Reshaping a nanobody interface on an abasic site processing protein

A helical phenylalanine stands out at this site on the abasic site processing protein from Flavobacteriaceae, offering its ring to the nanobody's CDR1 and CDR3 loops. Elsewhere in the site, lysines and arginines face acidic residues of CDR3. All structures and binding effects described here are computed, and none has been measured in a laboratory.

Target sequence: MCYNTKISREAAEIQIWAAIGFPLASEFKPANQISGFSFPKTPVITNELDEIQLLHWGVFPYNNKERPNLLNARVETLEEKRSFKDICNNRCLIIVDGFYEWKQLGKQKIKHEIGFKNQLFALAGIFSTKENYKSYAIITTEAKGIMRTIHNTKLRMPIAFNSKEKMNDWLHGKNEVGDYDFTYVSDSYQEELFL

Starting nanobody: QVQLQESGGGLVQAGGSLRLSCAASGRTSSIYVMGWFRQAPGKEREFVATIEWFGGNTYYTDSVKGRFTISRDNAKNTVYLQMNSLKPDDTAVYYCAAFVEPDDDEDPDDLYTYWGQGTQVTVSS

In silico complex, binder last:
């Protein structure tokens, strides 16, 4: 499951990378770590509009129209789950320059930043406009390559795209495995908070 | 179902401190993350802090970093928010949140969020 991302580039750089407009650029603030548990608005390209938008991370579950809090959806069951089946064709790209996962080593967790060195890229998503609330969930898949070593507890990873061809395929309904040949994987120890 | 009960709110002068508590009951074995949000009059509910239930990773909104500390007691299923150097802008109803793993048969595939009833924090100038 992916709950932490990075978008540290300024809006102008994101707009240049995407080669499309970013009307709400002045509302965007870069961050080195973005927690999905804060339900933040982040830069997204949907299959419905040729511009960068700010959508909330977290879609409504089928049984709750007041709290839009589902952060991930599994690609394997996307068309079957009640919360996702009606929006599974609402495809989007979550613009990032990294995401985070923790490797379990005994009683310790080691934080890793994962991505493509010096590059913006995209995570696969689905979006919702229910209740006039624009939101997304990140699409996850079975861990592959180095992600099997890093996310060794749950063996999941977000679907990532390092090529515009695969990004376009996702937007048009093709369920890609994505790119998992990450060229940047950091190492950092989890800060201890209790004791 | 998870039920959350906040406590520890009240009136305090600027520069003062308060400690909020949130006790979880019900299906607590599946709690993944707990946290605090706040809502001032006329504003949307905003994120304050979270803590991962296992591992203890924390995340704070920028305006509270260095002043607020989130902590947990897993044995008591309780999360705490120590609030120091309080400012009038911290005045809000503070809500506890729990992000809970669903059972294998449940829809959706991701975490459920449960909310407490809120506790008022008022910081006078």

Numbering runs sequentially along each chain and follows no antibody scheme. Each mutant is built on and compared with the working design, the best binder so far.

When you put F99I/T113A into the binder, predicted affinity for the target falls sharply. In CDR3, F99 rests against target F37 and F39, while T113 hydrogen-bonds to target N69. The replacements remove an aromatic ring and a hydroxyl, and the mutant cannot be placed reliably on the target. Either loss could be responsible.

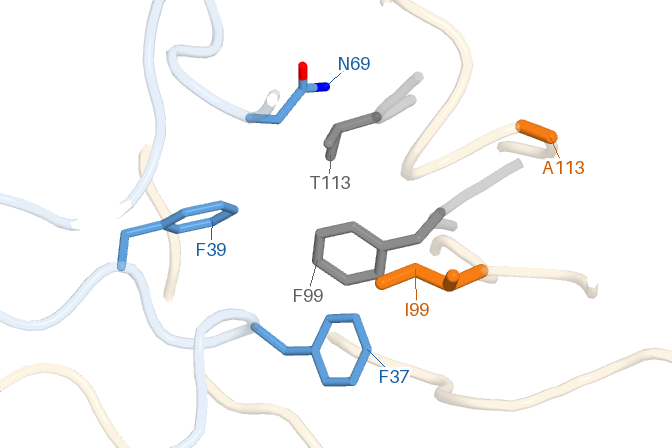
F99I/T113A beside target F37, F39 and N69, with old side chains gray, new ones orange and target residues blue. In every panel, a dashed line is a polar contact in that particular model; the text counts only contacts that most of the models share.

The likely effect of Y112R is that binding gets much weaker. This CDR3 tyrosine only grazes target N69, and the arginine finds no steady partner. The binder shifts, and its D107 gains a salt bridge to target K81 but loses packing against target Y62 and R82, along with a hydrogen bond to the R82 backbone. The cost may lie in that rearrangement.

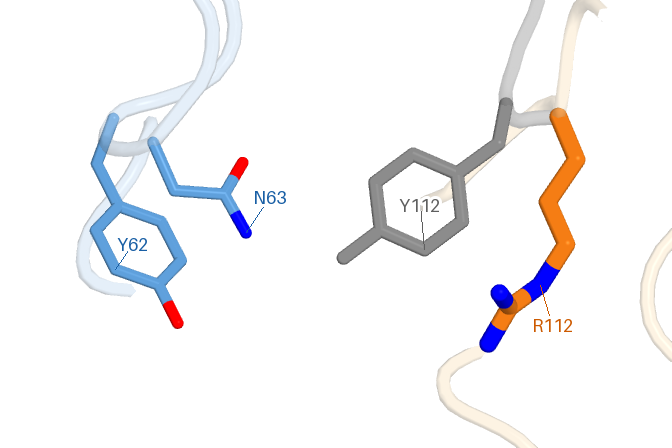
Y112R with target Y62 and N63.

V33L leaves the nanobody a weaker binder in the prediction. Valine and leucine at this CDR1 position both lie against target F37, so the contacts do not explain the drop. Possibly the longer leucine fits less comfortably beside the ring.

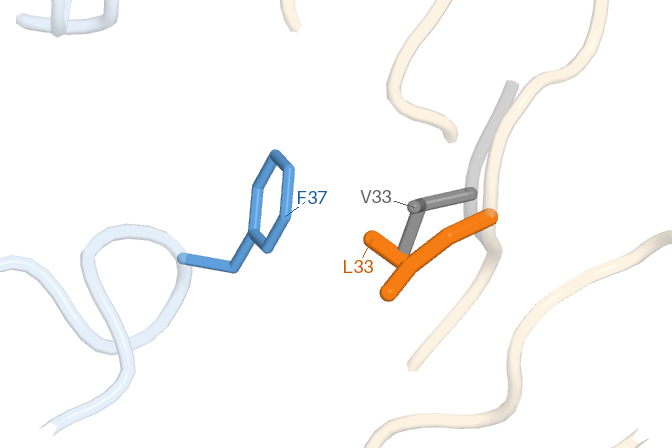
V33L with target F37.

When you introduce F54L/D107E, computed affinity falls. In CDR2, F54 only brushes target K109, whereas leucine settles against target W102 and K109. In CDR3, the longer glutamate hydrogen-bonds to the backbone of target R82 and S83 but gives up the aspartate's salt bridge to R82. The binder also shifts, separating its F99 from target F39 and its E101 from target K154. The new contacts apparently fail to repay these losses.

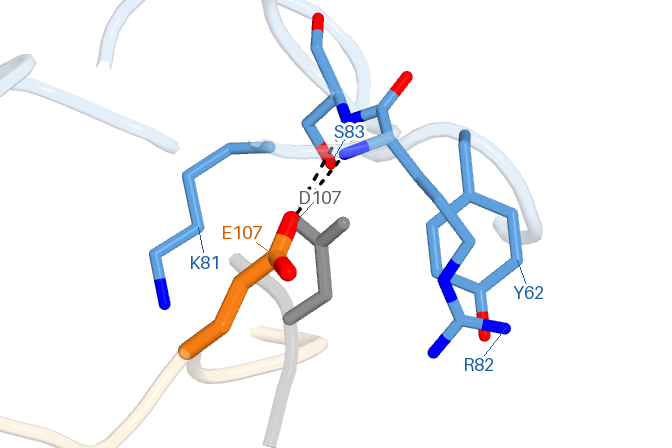
D107E with target Y62, K81, R82 and S83.

The expected effect of D107W is much weaker binding. The aspartate pairs with target R82, while the bulky, neutral tryptophan ends up against target M1 and Y3, hydrogen-bonded to the backbone of N72. In this altered pose, binder F99 again leaves target F39, and binder E101 loses its salt bridge. A small acid seems better suited to the target's basic loop.

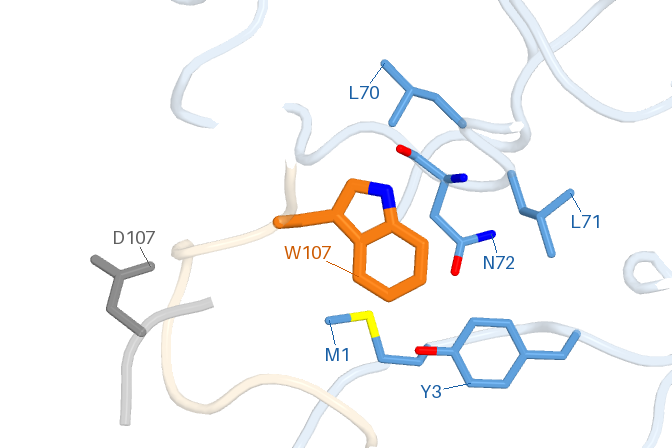
D107W with target M1, Y3 and N72, the old binder laid onto the new pose.

D107Y/P108I is predicted to leave the nanobody a far weaker binder. Tyrosine removes the charge facing target R82, and isoleucine replaces a CDR3 proline that leans on target L70. No dependable pose emerges. Losing the acid is a plausible cause, though removing proline could also reshape the loop.

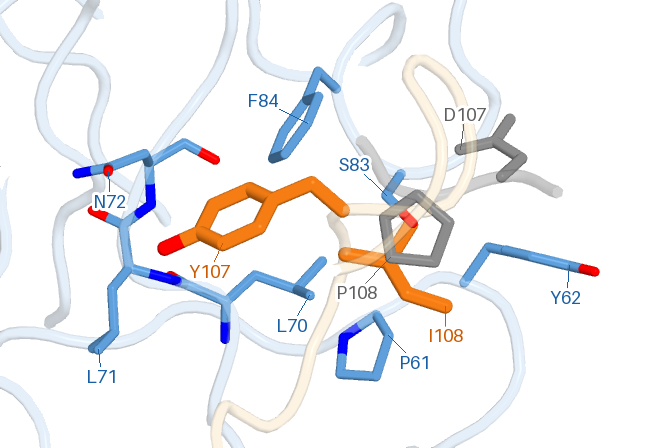
D107Y/P108I laid onto the earlier pose, with target Y62, L70 and S83.

When you put F54L/Y59K into CDR2, modelled affinity drops steeply. F54 has little contact to lose, but Y59 lies against target Q33 and S35 and hydrogen-bonds to the Q33 backbone. Lysine trades that flat ring for a flexible positive charge. This may be the costlier replacement, but the mutant has no trustworthy pose and neither change is tested alone.

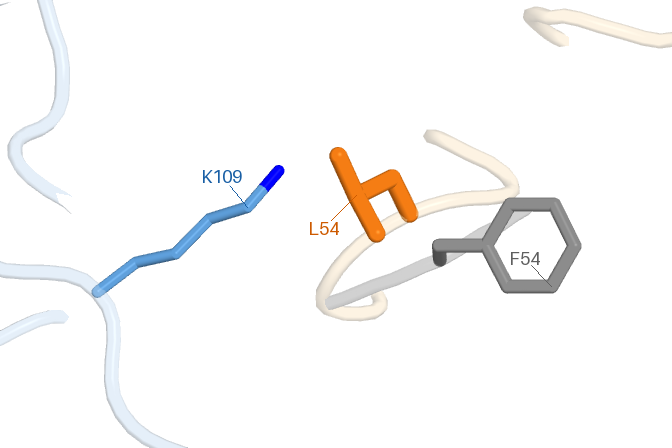
F54L laid onto the earlier pose, with target K109.

The likely effect of F99L is that binding gets far weaker. With this replacement alone, the binder no longer has a well-defined position on the target. Leucine remains hydrophobic, so greasiness seems insufficient here: target F37 and F39 probably need the size and flat face of the phenylalanine that meets them.

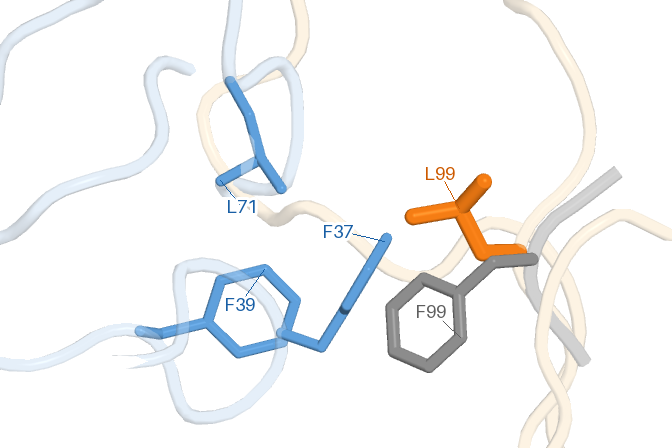
F99L laid onto the earlier pose, with target F37, F39 and L71.

F54N/N57T makes the nanobody a stronger binder in the prediction. Asparagine at 54 skims target K109 just as phenylalanine does, and threonine at 57 abandons a hydrogen bond and packing with target Q190. Away from these CDR2 positions, framework W115 gains contact with target F39. The local contacts do not explain the gain, although a polar residue may suit the little-engaged position 54. Both replacements enter the working design.

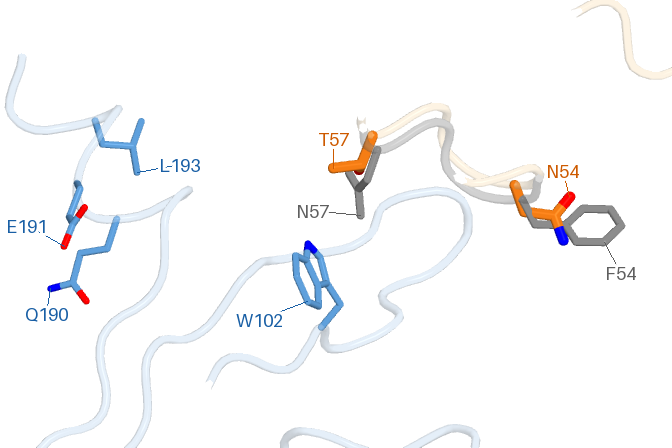
F54N/N57T with target W102, Q190, E191 and L193.

When you add Y32Q, predicted affinity falls a long way. The CDR1 tyrosine nestles against target Y3 and F37, whereas glutamine leaves both and only grazes target K109. A narrow polar side chain appears unable to replace a ring among these aromatic neighbours.

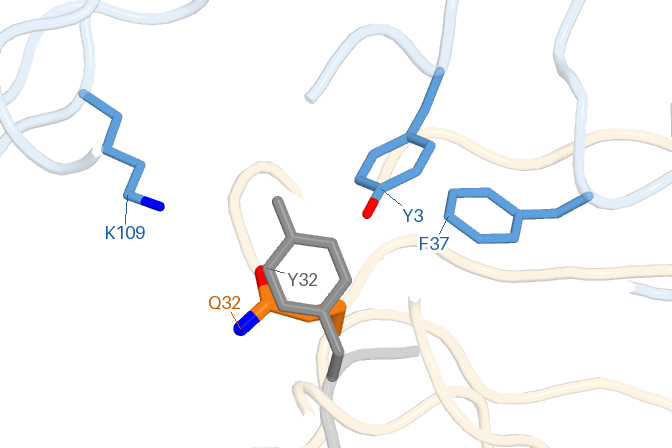
Y32Q with target Y3, F37 and K109.

The expected effect of F99V/D110S is much weaker binding. Valine takes away the ring that meets target F37 and F39. Serine shortens and neutralizes a CDR3 aspartate that hydrogen-bonds to target Y3 and the backbone of target L71 and N72. No reliable pose results. Given F99L, the lost ring could be enough, so the cost of serine remains unknown.

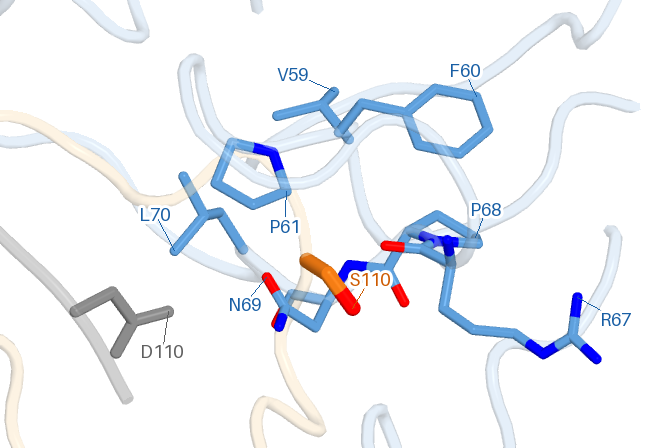
D110S laid onto the earlier pose, with target P68, N69 and L70.

T113Y is computed to leave the nanobody a far weaker binder. In the working design, the compact threonine sits against target N69. The much larger tyrosine may crowd that target loop, but without a credible pose for the mutant this remains an inference.

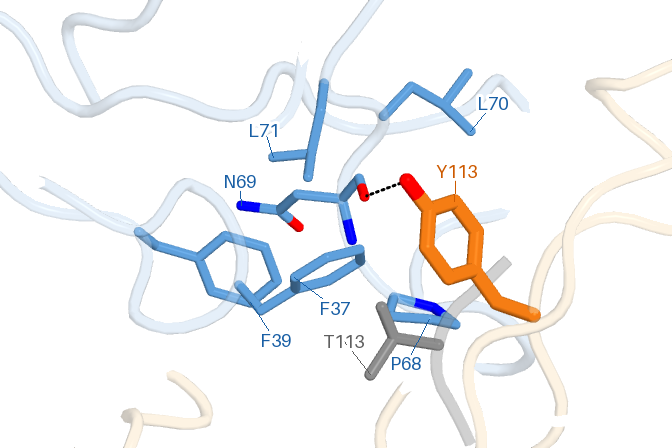
T113Y with target F39, P68, N69 and L70.

When you put P108L/Y112R into CDR3, predicted affinity rises. Leucine keeps the proline's contact with target L70 and also reaches target P68, covering more nonpolar surface. Y112, which in the working design touches target P61 and hydrogen-bonds to target N63, gives way to an arginine lying against P68. Binder E44 gains a hydrogen bond to target H56, binder R45 meets target Y62, and binder D107 pairs with target K81, although binder D110 loses its bond to the target L71 backbone.

Y112R alone fares badly in the starting design, so its effect seems to depend on context, perhaps the leucine or the intervening CDR2 replacements. P108L is never tested alone, so the credit belongs to the pair, and both are carried forward.

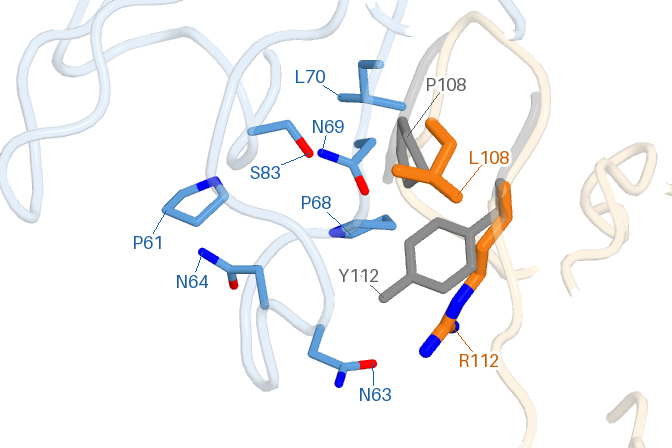
P108L/Y112R with target P61, N63, P68 and L70.

The likely effect of D109E is that binding gets stronger. This CDR3 aspartate forms a salt bridge with target K81 and a hydrogen bond to the backbone of target R74. Glutamate gives up that hydrogen bond and a contact with target F84, but forms salt bridges with both R74 and K81 and hydrogen-bonds to target T77. Its extra methylene probably brings the charge within reach of both basic side chains. D109E joins the working design.

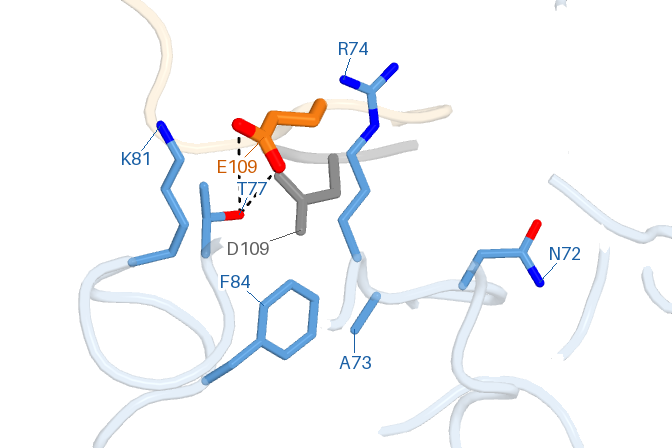
D109E with target R74, T77, K81 and F84.

E52Q/D110V leaves the nanobody a much weaker binder in the prediction. In CDR2, E52 has no steady partner in the working design, and glutamine only brushes target W102. D110, however, fits against target M1, Y3 and N72 and hydrogen-bonds to Y3, while valine merely skims target L70. The binder shifts, losing framework contacts with target H56 and Y62. Losing the aspartate is the likelier cause, though the pair does not isolate it.

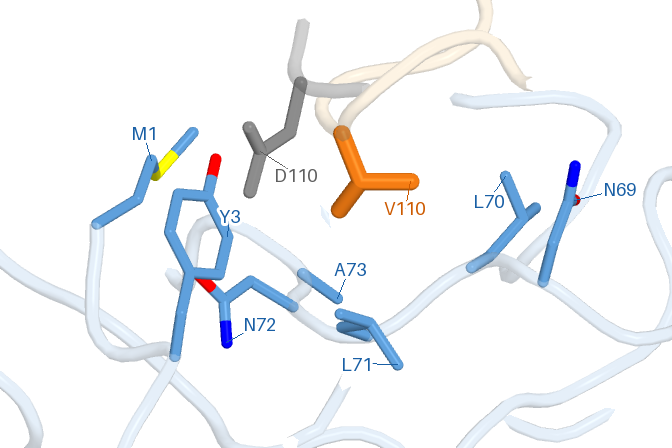
D110V with target M1, Y3, L70 and N72.

The best design overall carries F54N/N57T/P108L/D109E/Y112R and is predicted to bind far more strongly than the starting nanobody, with a confidently modelled interface.

Final sequence: QVQLQESGGGLVQAGGSLRLSCAASGRTSSIYVMGWFRQAPGKEREFVATIEWNGGTTYYTDSVKGRFTISRDNAKNTVYLQMNSLKPDDTAVYYCAAFVEPDDDEDLEDLRTYWGQGTQVTVSS

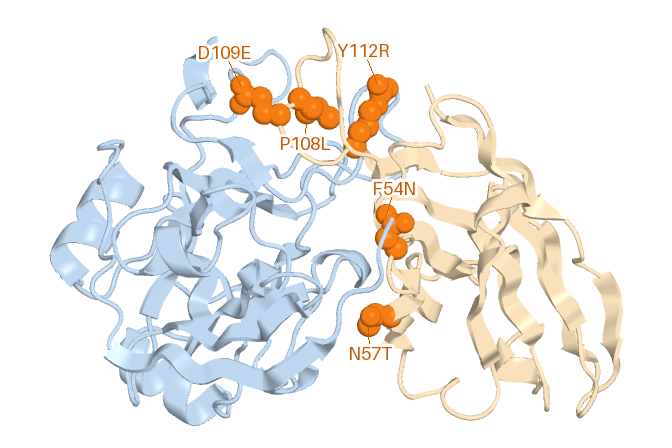
The whole final complex, with the target pale blue, the binder pale orange and side chains that differ from the start as orange spheres.

The predictions favor a binder that meets the target's aromatic patch of Y3, F37 and F39 with rings of its own. Keep binder Y32 and F99, supported by a compact V33 and by L111 and W115. They also favor acids of the appropriate length in CDR3: aspartate at 107 beside target K81, R82 and S83, glutamate at 109 to reach target R74 and K81, and aspartate at 110 against target Y3 and N72.

Along the target loop from P68 to L70, the favored binder residues are a small threonine at 113 and leucine at 108 together with arginine at 112, although that arginine ends up near the like charge of target R67. In CDR2, the predictions favor asparagine at 54 paired with threonine at 57, with Y59 retained. Avoid trading the rings at binder positions 32 and 99 for nonaromatic side chains, adding bulk at 33, 107 or 113, neutralizing the acids at 107 and 110, or introducing arginine at 112 by itself.